# Annotated walk-through: redesigning a nanobody against a putative nucleotidyltransferase

The target is a putative nucleotidyltransferase from Thermus thermophilus. Residues are numbered sequentially along each chain.

Target sequence: MATSLDRDKEAVLRALRPYLEGTGTRLFLFGSFARGEGRQASDLDLALLSPVPLKDLMPLLREALEEAPVVRRVDLVDLAEAEPAFRERVLSEGVLWAEF

Starting nanobody: EVQLQASGGGLVQAGGSLRLSCAASRSIADMIRLGWYRQAPGKQRELVASIFGGRIILYPDSVKGRFAISRDNAENTVYLQMNSLKPEDTAVYYCNTVDRGKERFWGQGTQVTVSS

Structure prediction before any mutation:
């Protein structure tokens, strides 16, 4: 009885792992689902924190998610490039989905 | 199936250089990721260099500026040039590819030992 969110999580991980495995990158869920306020139609808000620079890789990662079997609209944020206050909020309130 | 054969390891003094080669049994031109990893005794395997999509190159800070990954599609070979080697670089080095089907293939390792 996996939820649709659980299915989306597995699809996201399958899409990103070929690119991120071994990089030490952490993937967080944030936004409405992380606050327990998510609905069927809610966007899937995801953030990456990586010890290696992801800036140039981010377009490939977003493309991989576009091709993945995830029905929700997915936002992907690189925390290394985000405002410090936003980064702190995601790290304090977000749900860790994976370490690559 | 892709078979990968890494070579070029050895013993070198600190400050020295080595060039590793990884020969693939088929074309590497279409691979979505080419990379080198290393594993020291008692440590987890870690990434040292990757090429993504044929043009994006990524290094962790521990090797940036000292190591350079490259490829020769005509020879189906991936290289790792290692300069300014330190004892901390001592490890077994592995090459790795991910094809368009997202299947990952690993080579046998080659030992690099850096003496002080």
């Amino acid at each position: 009885m996996a939820t649709s969110l659980d299915r989306d999580k597995e699809a996201v991980l399958r899409a990103l792992r070929p690119y991120l495995e071994g990089t030490g990158t952490r993937l967080f869920l944030f936004g409405s689902f992380a606050r327990g306020e998510g609905r069927q139609a809610s966007d899937l808000d995801l953030a990456l924190l990586s010890p290696v620079p992801l800036k140039d890789l981010m377009p490939l990662l977003r493309e991989a998610l576009e091709e993945a079997p995830v029905v929700r609209r997915v936002d992907l944020v690189d925390l290394a490039e985000a405002e410090p206050a936003f980064r702190e909020r995601v790290l304090s309130e977000g749900v860790l989905w994976a370490e690559f | 199936e892709v078979q990968l054969q890494a070579s070029g390891g050895g013993l070198v003094q600190a400050g020295g250089s080595l060039r590793l080669s990884c020969a693939a049994s088929r074309s590497i031109a279409d691979m979505i990721r080419l990379g080198w990893y290393r594993q020291a005794p008692g440590k987890q395997r870690e990434l040292v260099a990757s090429i993504f999509g044929g043009r994006i190159i990524l290094y962790p800070d521990s090797v940036k500026g000292r190591f350079a990954i490259s490829r020769d599609n005509a020879e189906n070979t991936v290289y790792l040039q290692m300069n300014s080697l330190k004892p901390e670089d001592t490890a077994v080095y592995y090459c790795n590819t991910v094809d368009r089907g997202k299947e990952r293939f690993w080579g046998q390792g080659t030992q690099v030992t850096v003496s002080s």

The effect of each mutation was inferred from how a structure prediction model scored the interface; the structures were computed too, and nothing here was measured.

## 1. R33G

With R33G made in CDR1, binding to the target was likely to be much better than with the starting nanobody, the first parent. The model could not place the starting nanobody on the target with any confidence, so there were no trustworthy contacts for Arg33 to compare. In the variant, Gly33 itself had no lasting contact with the target. The benefit was therefore probably indirect: losing a large, charged side chain may have let the neighboring loops settle, though the contacts cannot prove it. R33G was carried forward into the new parent.

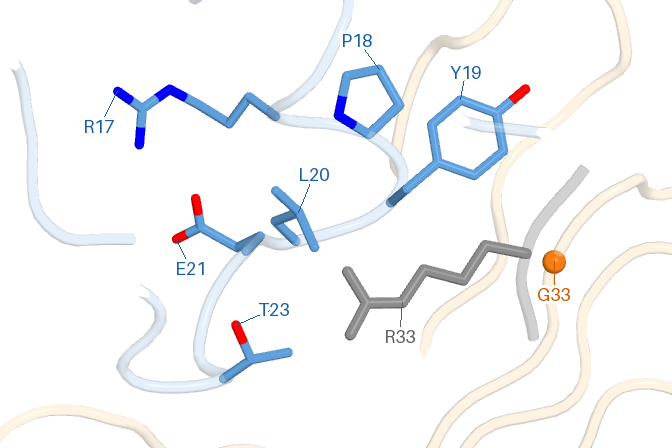
Close-up of R33G, with the old side chain in gray, the new one in orange and target residues, including Arg17, Pro18, Tyr19 and Glu21, in blue. The close-ups each come from a single predicted structure, whose polar contacts are dashed; a bond that most other predictions lack is treated as absent in the text.

## 2. K102E and R104E

K102E and R104E, made together in CDR3, gave a binder predicted to hold the target far more loosely than the parent. In the parent, Lys102 lay against the target's Pro18 and Tyr19. Arg104 used its side chain to hydrogen-bond to the backbone of Pro18 and also rested against Glu21. With both positions turned acidic, the model no longer found a confident placement. A likely reason is charge: a glutamate at 104 would face the target's Glu21 with like charge instead of opposite. Because the mutations came as a pair, neither can be blamed alone. The parent stayed as it was.

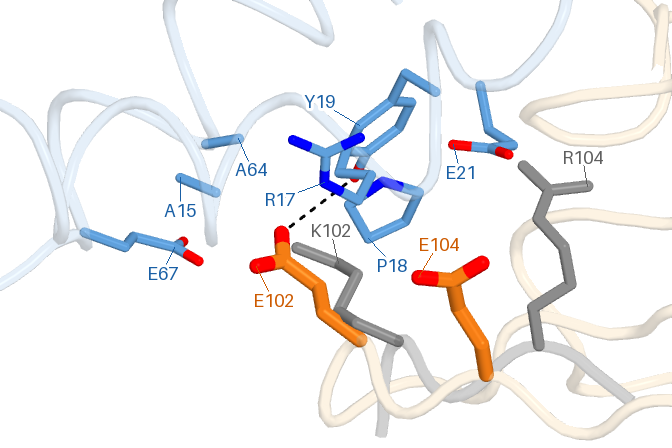
Close-up of K102E and R104E, with target residues including Pro18, Tyr19, Glu21 and Glu67.

## 3. L58I and R104H

Carrying L58I in CDR2 and R104H in CDR3, the binder was probably weaker than the parent. Leu58 had made only slight contact with the target's Val52, Pro53 and Leu57; Ile58 sat more firmly against Val52 and Leu57. His104 still touched Pro18 and Glu21, but the hydrogen bond from Arg104 to the backbone of Pro18 was gone. Elsewhere, the binder's Lys102 gained a salt bridge with Glu67, while its Leu47 lost contact with Val52. The missing hydrogen bond may have contributed, but the two mutations cannot be separated here. Neither was kept.

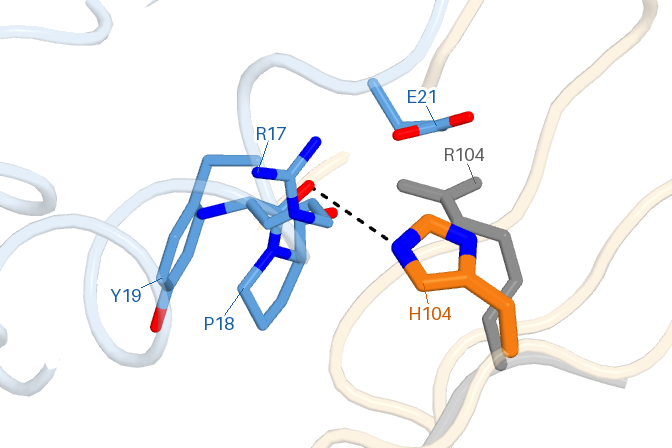
Close-up of R104H, with target residues Arg17, Pro18, Tyr19 and Glu21.

## 4. R55D

R55D, in CDR2, was expected to raise the binder's affinity for the target. Neither Arg55 in the parent nor Asp55 in the variant had a steady contact with the target, so the contacts do not explain the gain. The mutation did swap a positive charge for a negative one, and an effect of charge at longer range, or on the shape of the loop, is possible but unproven. R55D joined R33G in the new parent.

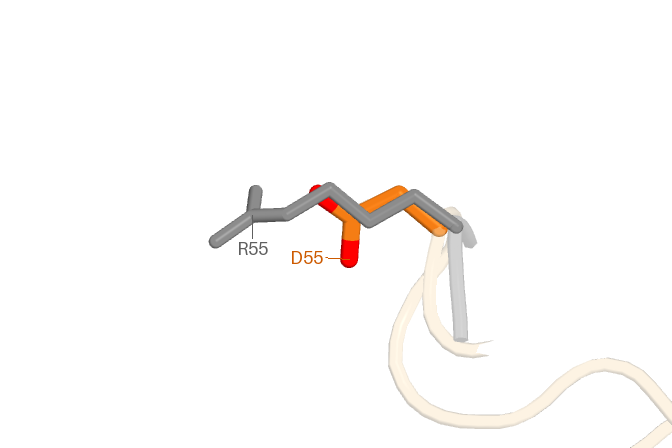
Close-up of R55D, where no target residue is close enough to be drawn.

## 5. F52V

If F52V was made in CDR2, binding to the target was likely to be poorer. In the parent, Phe52 rested against the target's Tyr19 and Leu57. Val52 touched the same two residues, but with a much smaller side chain and no aromatic ring. The binder's Tyr37, a framework residue, also lost its contact with Glu21. The simplest inference is that valine was too small to fill the space phenylalanine had occupied. The parent kept Phe52.

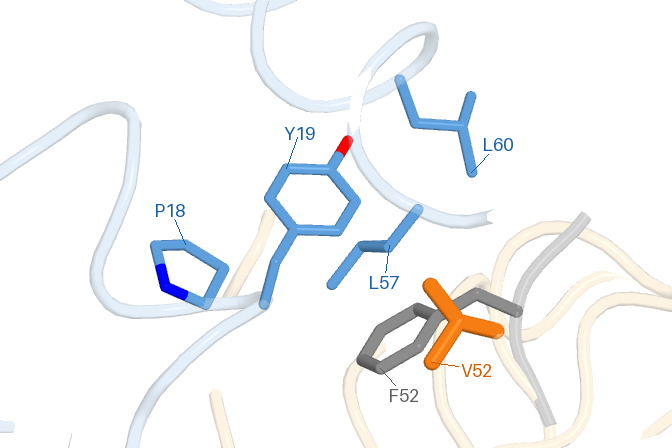
Close-up of F52V, with target residues Pro18, Tyr19, Leu57 and Leu60.

## 6. L58F

With L58F in CDR2, the binder was predicted to hold the target far more loosely than the parent. Leu58 had lain against the target's Leu57, and Phe58 reached both Val52 and Leu57, so the mutated residue itself gained contact. Its neighbors did not: the binder's Leu47 came away from Val52, and its Ile56 came away from Leu57. Probably the bulkier ring crowded a space that suited leucine, costing more around it than it earned. The parent kept Leu58.

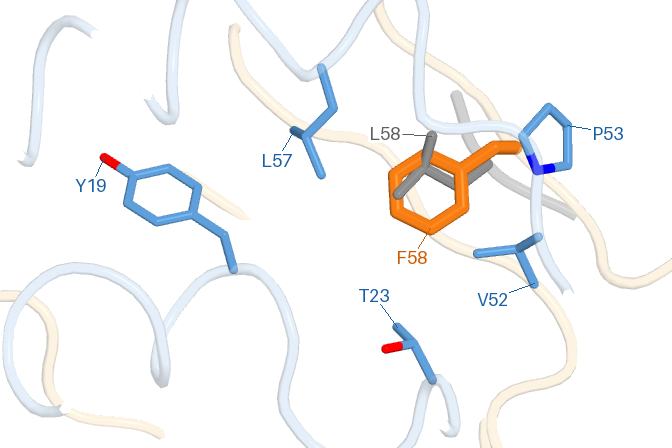
Close-up of L58F, with target residues including Thr23, Val52, Pro53 and Leu57.

## 7. R104M

Carrying R104M in CDR3, the binder was probably no different from the parent. Arg104 had hydrogen-bonded to the backbone of Pro18 and rested against Glu21; Met104 gave up both and lay against Arg17 and Pro18 instead. Other contacts shifted as well. The binder's Phe52 and Val98 both gained contact with Pro18, and Lys102 formed a salt bridge with Glu67. Against that, Tyr37 left Gly22, Leu47 left Val52 and Leu58 left Leu57. The tie may reflect these gains and losses roughly canceling, with methionine's flexible, greasy side chain replacing polar contacts with nonpolar ones. The mutation was not carried forward.

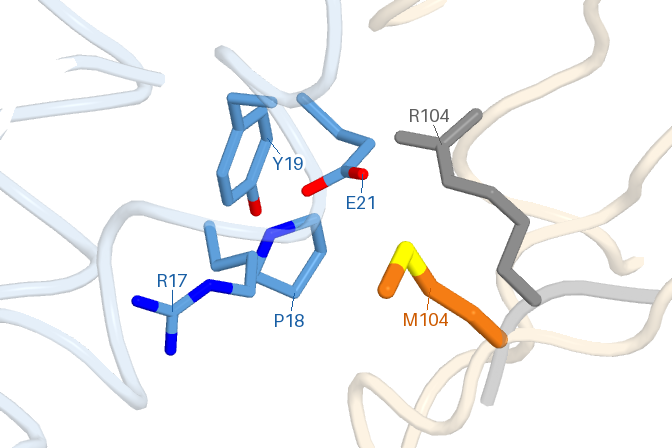
Close-up of R104M, with target residues Arg17, Pro18, Tyr19 and Glu21.

## 8. G53R and I56V

G53R and I56V, made together in CDR2, were expected to raise the binder's affinity for the target. Gly53 had made only slight contact with the target's Leu60, while Arg53 formed a salt bridge with Glu63. Val56 touched the same residues as Ile56 had: Asp56, Leu57 and Leu60. Elsewhere, the binder's Val98 gained contact with Pro18, and Arg104 added a hydrogen bond to the backbone of Arg17. Tyr37 lost its contacts with Glu21 and Gly22, and Leu47 lost Thr23. The new pairing of opposite charges is a plausible source of the gain, but no variant tested either mutation alone. Both were carried forward, so the parent now held R33G, R55D, G53R and I56V.

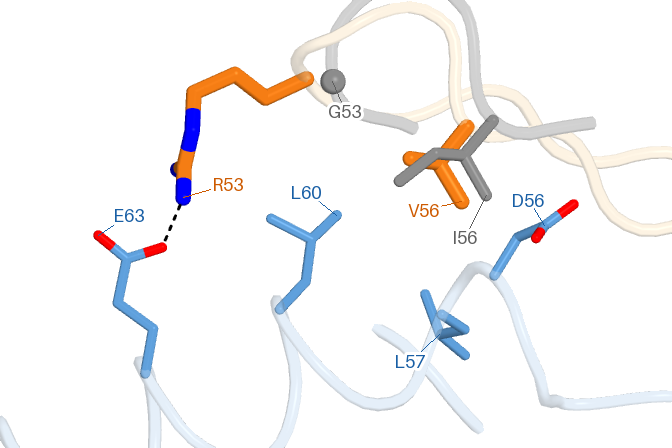
Close-up of G53R and I56V, with target residues Asp56, Leu57, Leu60 and Glu63.

## 9. R104Y

If R104Y was made in CDR3, binding to the target was likely to be poorer. In the new parent, Arg104 hydrogen-bonded to the backbones of Arg17 and Pro18 and rested against Glu21. Tyr104 kept the hydrogen bond to the backbone of Arg17 and lay against that residue, but lost its hold on Pro18 and Glu21. Tyrosine is polar at its tip but carries no positive charge, which may be why it made up only part of what arginine had supplied. The parent kept Arg104.

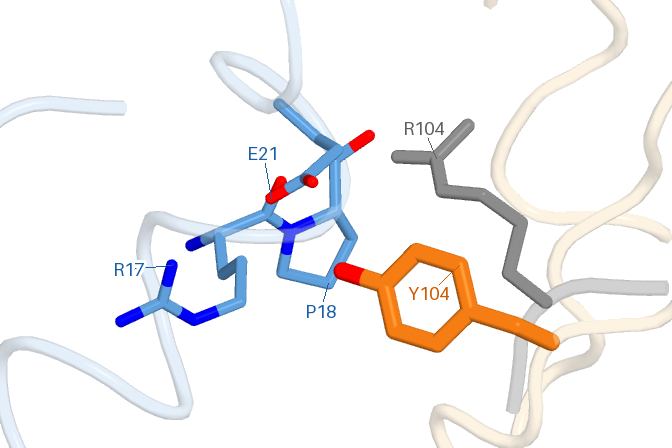
Close-up of R104Y, with target residues Arg17, Pro18 and Glu21.

## 10. F52L

With F52L in CDR2, the binder was predicted to hold the target more loosely than the parent. Leu52 still touched Tyr19 and Leu57, just as Phe52 had. The losses were nearby: the binder's Ile32 came away from Tyr19, and Val98 came away from Pro18. Leucine is greasy but is smaller than phenylalanine and has no ring, so it probably supported this patch less well, in line with the earlier valine variant. The parent kept Phe52.

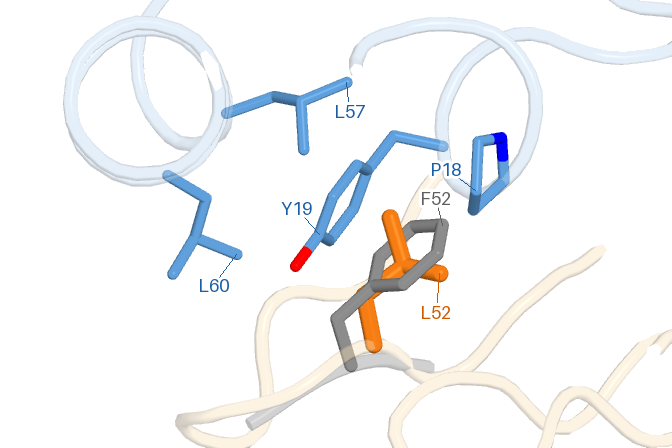
Close-up of F52L, with target residues Pro18, Tyr19, Leu57 and Leu60.

## 11. R104K

Carrying R104K in CDR3, the binder was probably far weaker than the parent. Lys104 kept the positive charge and still rested against Glu21, yet both of arginine's hydrogen bonds, to the backbones of Arg17 and Pro18, were gone. The comparison suggests that charge alone was not enough at this position, and that arginine's ability to make several hydrogen bonds at once mattered too. The parent kept Arg104.

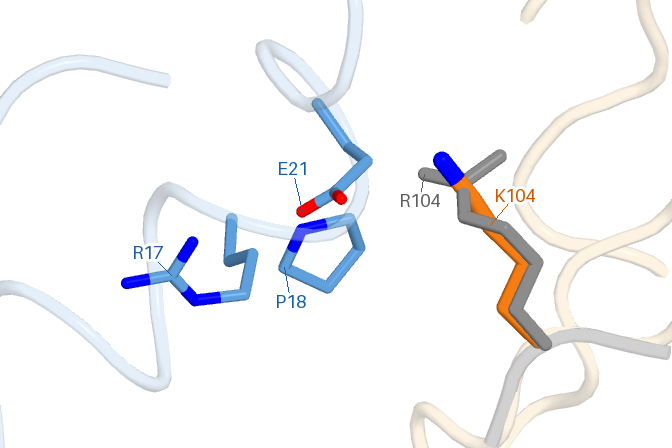
Close-up of R104K, with target residues Arg17, Pro18 and Glu21.

## 12. F52Y

F52Y, in CDR2, was expected to lower the binder's affinity for the target. On contacts alone this is surprising. Tyr52 stayed against Tyr19 and Leu57, as Phe52 had been, and added a hydrogen bond to the backbone of Tyr19. The binder's Tyr37 also gained Gly22, Leu47 gained Thr23 and Arg53 gained Leu60. The contacts therefore do not explain the loss. One possibility is that the added hydroxyl, a polar group, paid a price in a largely greasy setting. The parent kept Phe52.

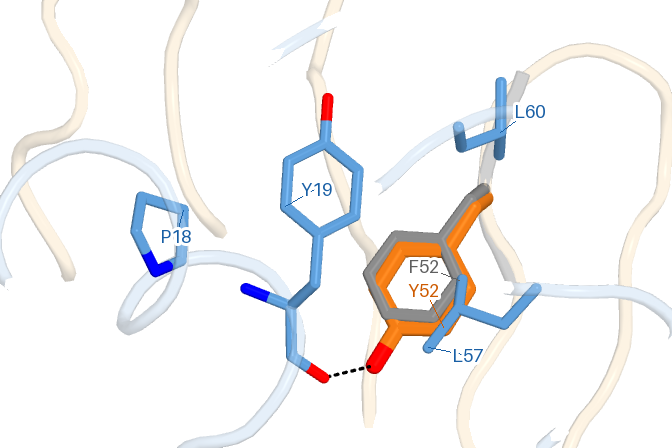
Close-up of F52Y, with target residues Pro18, Tyr19, Leu57 and Leu60.

## 13. F52R

If F52R was made in CDR2, binding to the target was likely to be far poorer. Phe52 had rested against Tyr19 and Leu57; with Arg52, the model no longer placed the binder confidently, so the new contacts cannot be read. The probable reason is that a charged side chain was a poor substitute for a greasy ring beside Leu57. The parent kept Phe52.

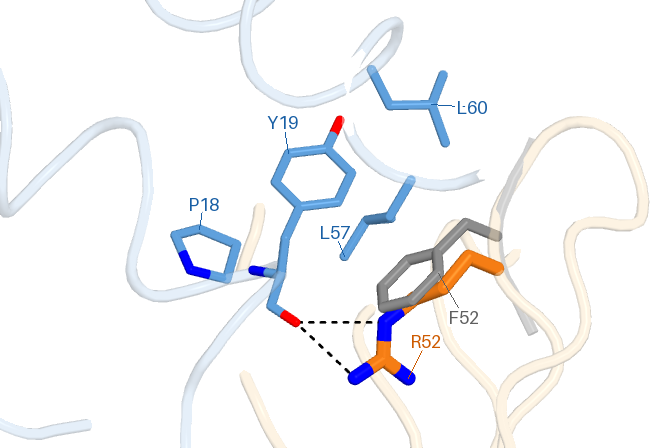
Close-up of F52R, with target residues Pro18, Tyr19, Leu57 and Leu60.

## 14. G101A

With G101A in CDR3, the binder was predicted to hold the target just as the parent did. Gly101 had made only slight contact with the target's Arg14, whereas the backbone of Ala101 formed a hydrogen bond to it. That extra bond brought no predicted gain, and the contacts do not show why. Alanine adds only a methyl group, so a small effect is unsurprising. The mutation was not carried forward.

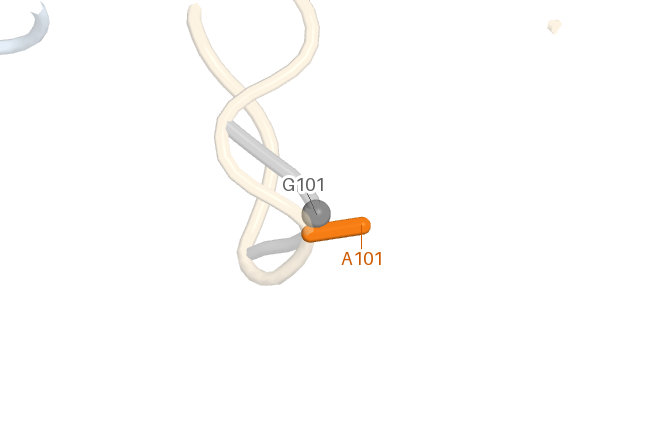
Close-up of G101A, where no target residue is close enough to be drawn.

## 15. I32M

Carrying I32M in CDR1, the binder was probably no different from the parent. Ile32 had lain against the target's Tyr19; Met32 touched both Pro18 and Tyr19, and the binder's Tyr37 regained contact with Glu21. Isoleucine and methionine are both greasy and similar in size, which may be why the exchange was tolerated, although the added contacts brought no clear benefit. The parent kept Ile32.

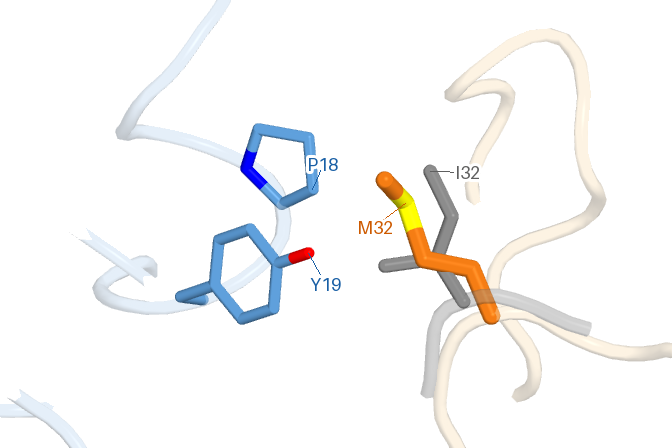
Close-up of I32M, with target residues Pro18 and Tyr19.

## 16. L58Y

L58Y, in CDR2, was expected to lower the binder's affinity for the target by a wide margin. Leu58 had rested against Val52 and Leu57. Tyr58 touched Val52, Pro53, Leu54 and Leu57, and its side chain hydrogen-bonded to the backbones of Pro53, Leu54 and Leu57; the binder's Leu47 also gained Thr23. More contacts thus came with a much poorer prediction, which the contacts cannot explain. Since phenylalanine also did badly here, a large ring may simply cost too much to fit in. The parent kept Leu58.

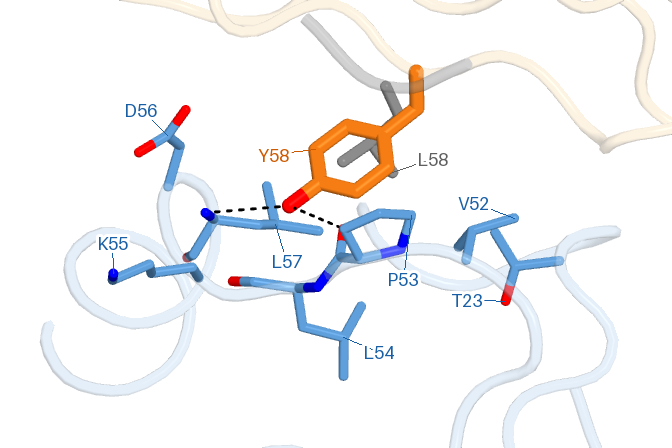
Close-up of L58Y, with target residues including Val52, Pro53, Leu54 and Leu57.

## 17. R104N

If R104N was made in CDR3, binding to the target was likely to be far poorer. Arg104 had hydrogen-bonded to the backbones of Arg17 and Pro18 and rested against Glu21, but Asn104 held no steady contact with the target at all. Asparagine is polar, yet it is much shorter than arginine and uncharged, so it was probably unable to replace these interactions. The parent kept Arg104.

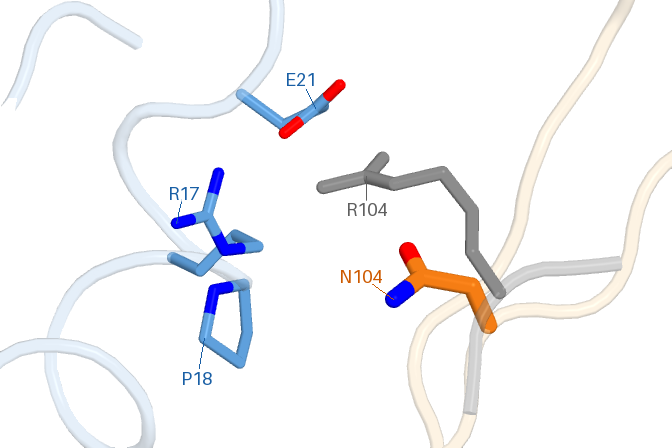
Close-up of R104N, with target residues Arg17, Pro18 and Glu21.

## The final design

The best design overall was the parent formed in the eighth variant, carrying R33G, R55D, G53R and I56V. It was predicted to bind far better than the starting nanobody, and the model placed it on the target with confidence.

Final nanobody: EVQLQASGGGLVQAGGSLRLSCAASRSIADMIGLGWYRQAPGKQRELVASIFRGDVILYPDSVKGRFAISRDNAENTVYLQMNSLKPEDTAVYYCNTVDRGKERFWGQGTQVTVSS

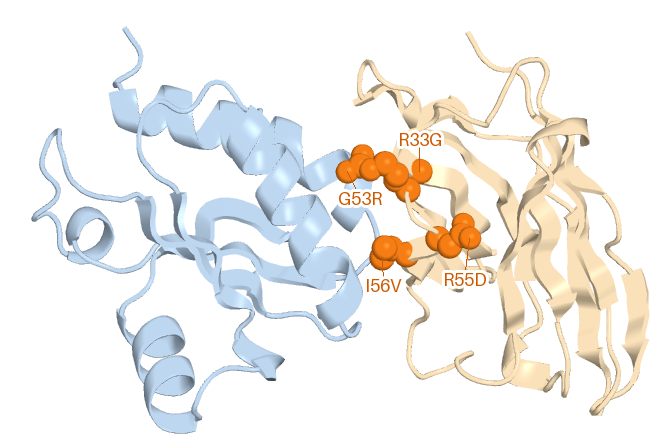
The whole final complex, with the target in pale blue, the binder in pale orange and the side chains that differ from the start shown as orange spheres.

## What this target wants from a binder

The predictions favor a greasy center flanked by well-placed positive charge. In CDR2, position 52 favors phenylalanine against the target's Tyr19 and Leu57: valine, leucine and tyrosine were all predicted to be worse, and arginine far worse. Position 58 favors leucine beside Val52 and Leu57. Both aromatic replacements did much worse, even while gaining contacts; isoleucine was tried only alongside R104H, so its own effect is unknown. Position 56 accepts valine, and position 32 in CDR1 takes isoleucine or methionine equally well.

At position 104 in CDR3, the predictions favor arginine, which reaches the backbones of Arg17 and Pro18 as well as Glu21. Lysine and asparagine were far worse and tyrosine was worse. Methionine tied, but only in the earlier parent, before G53R and I56V were present. Arginine at 53 offers a salt bridge to Glu63, though its benefit was never separated from that of I56V.

The predictions advise against acidic residues at 102 and 104 together, large rings at 58 and charge at 52. They also favor glycine over arginine at 33 and aspartate over arginine at 55, two gains that direct contacts do not explain. The broader lesson is that counting contacts is not enough: what a new side chain does to its neighbors, and whether it suits its surroundings, can matter more.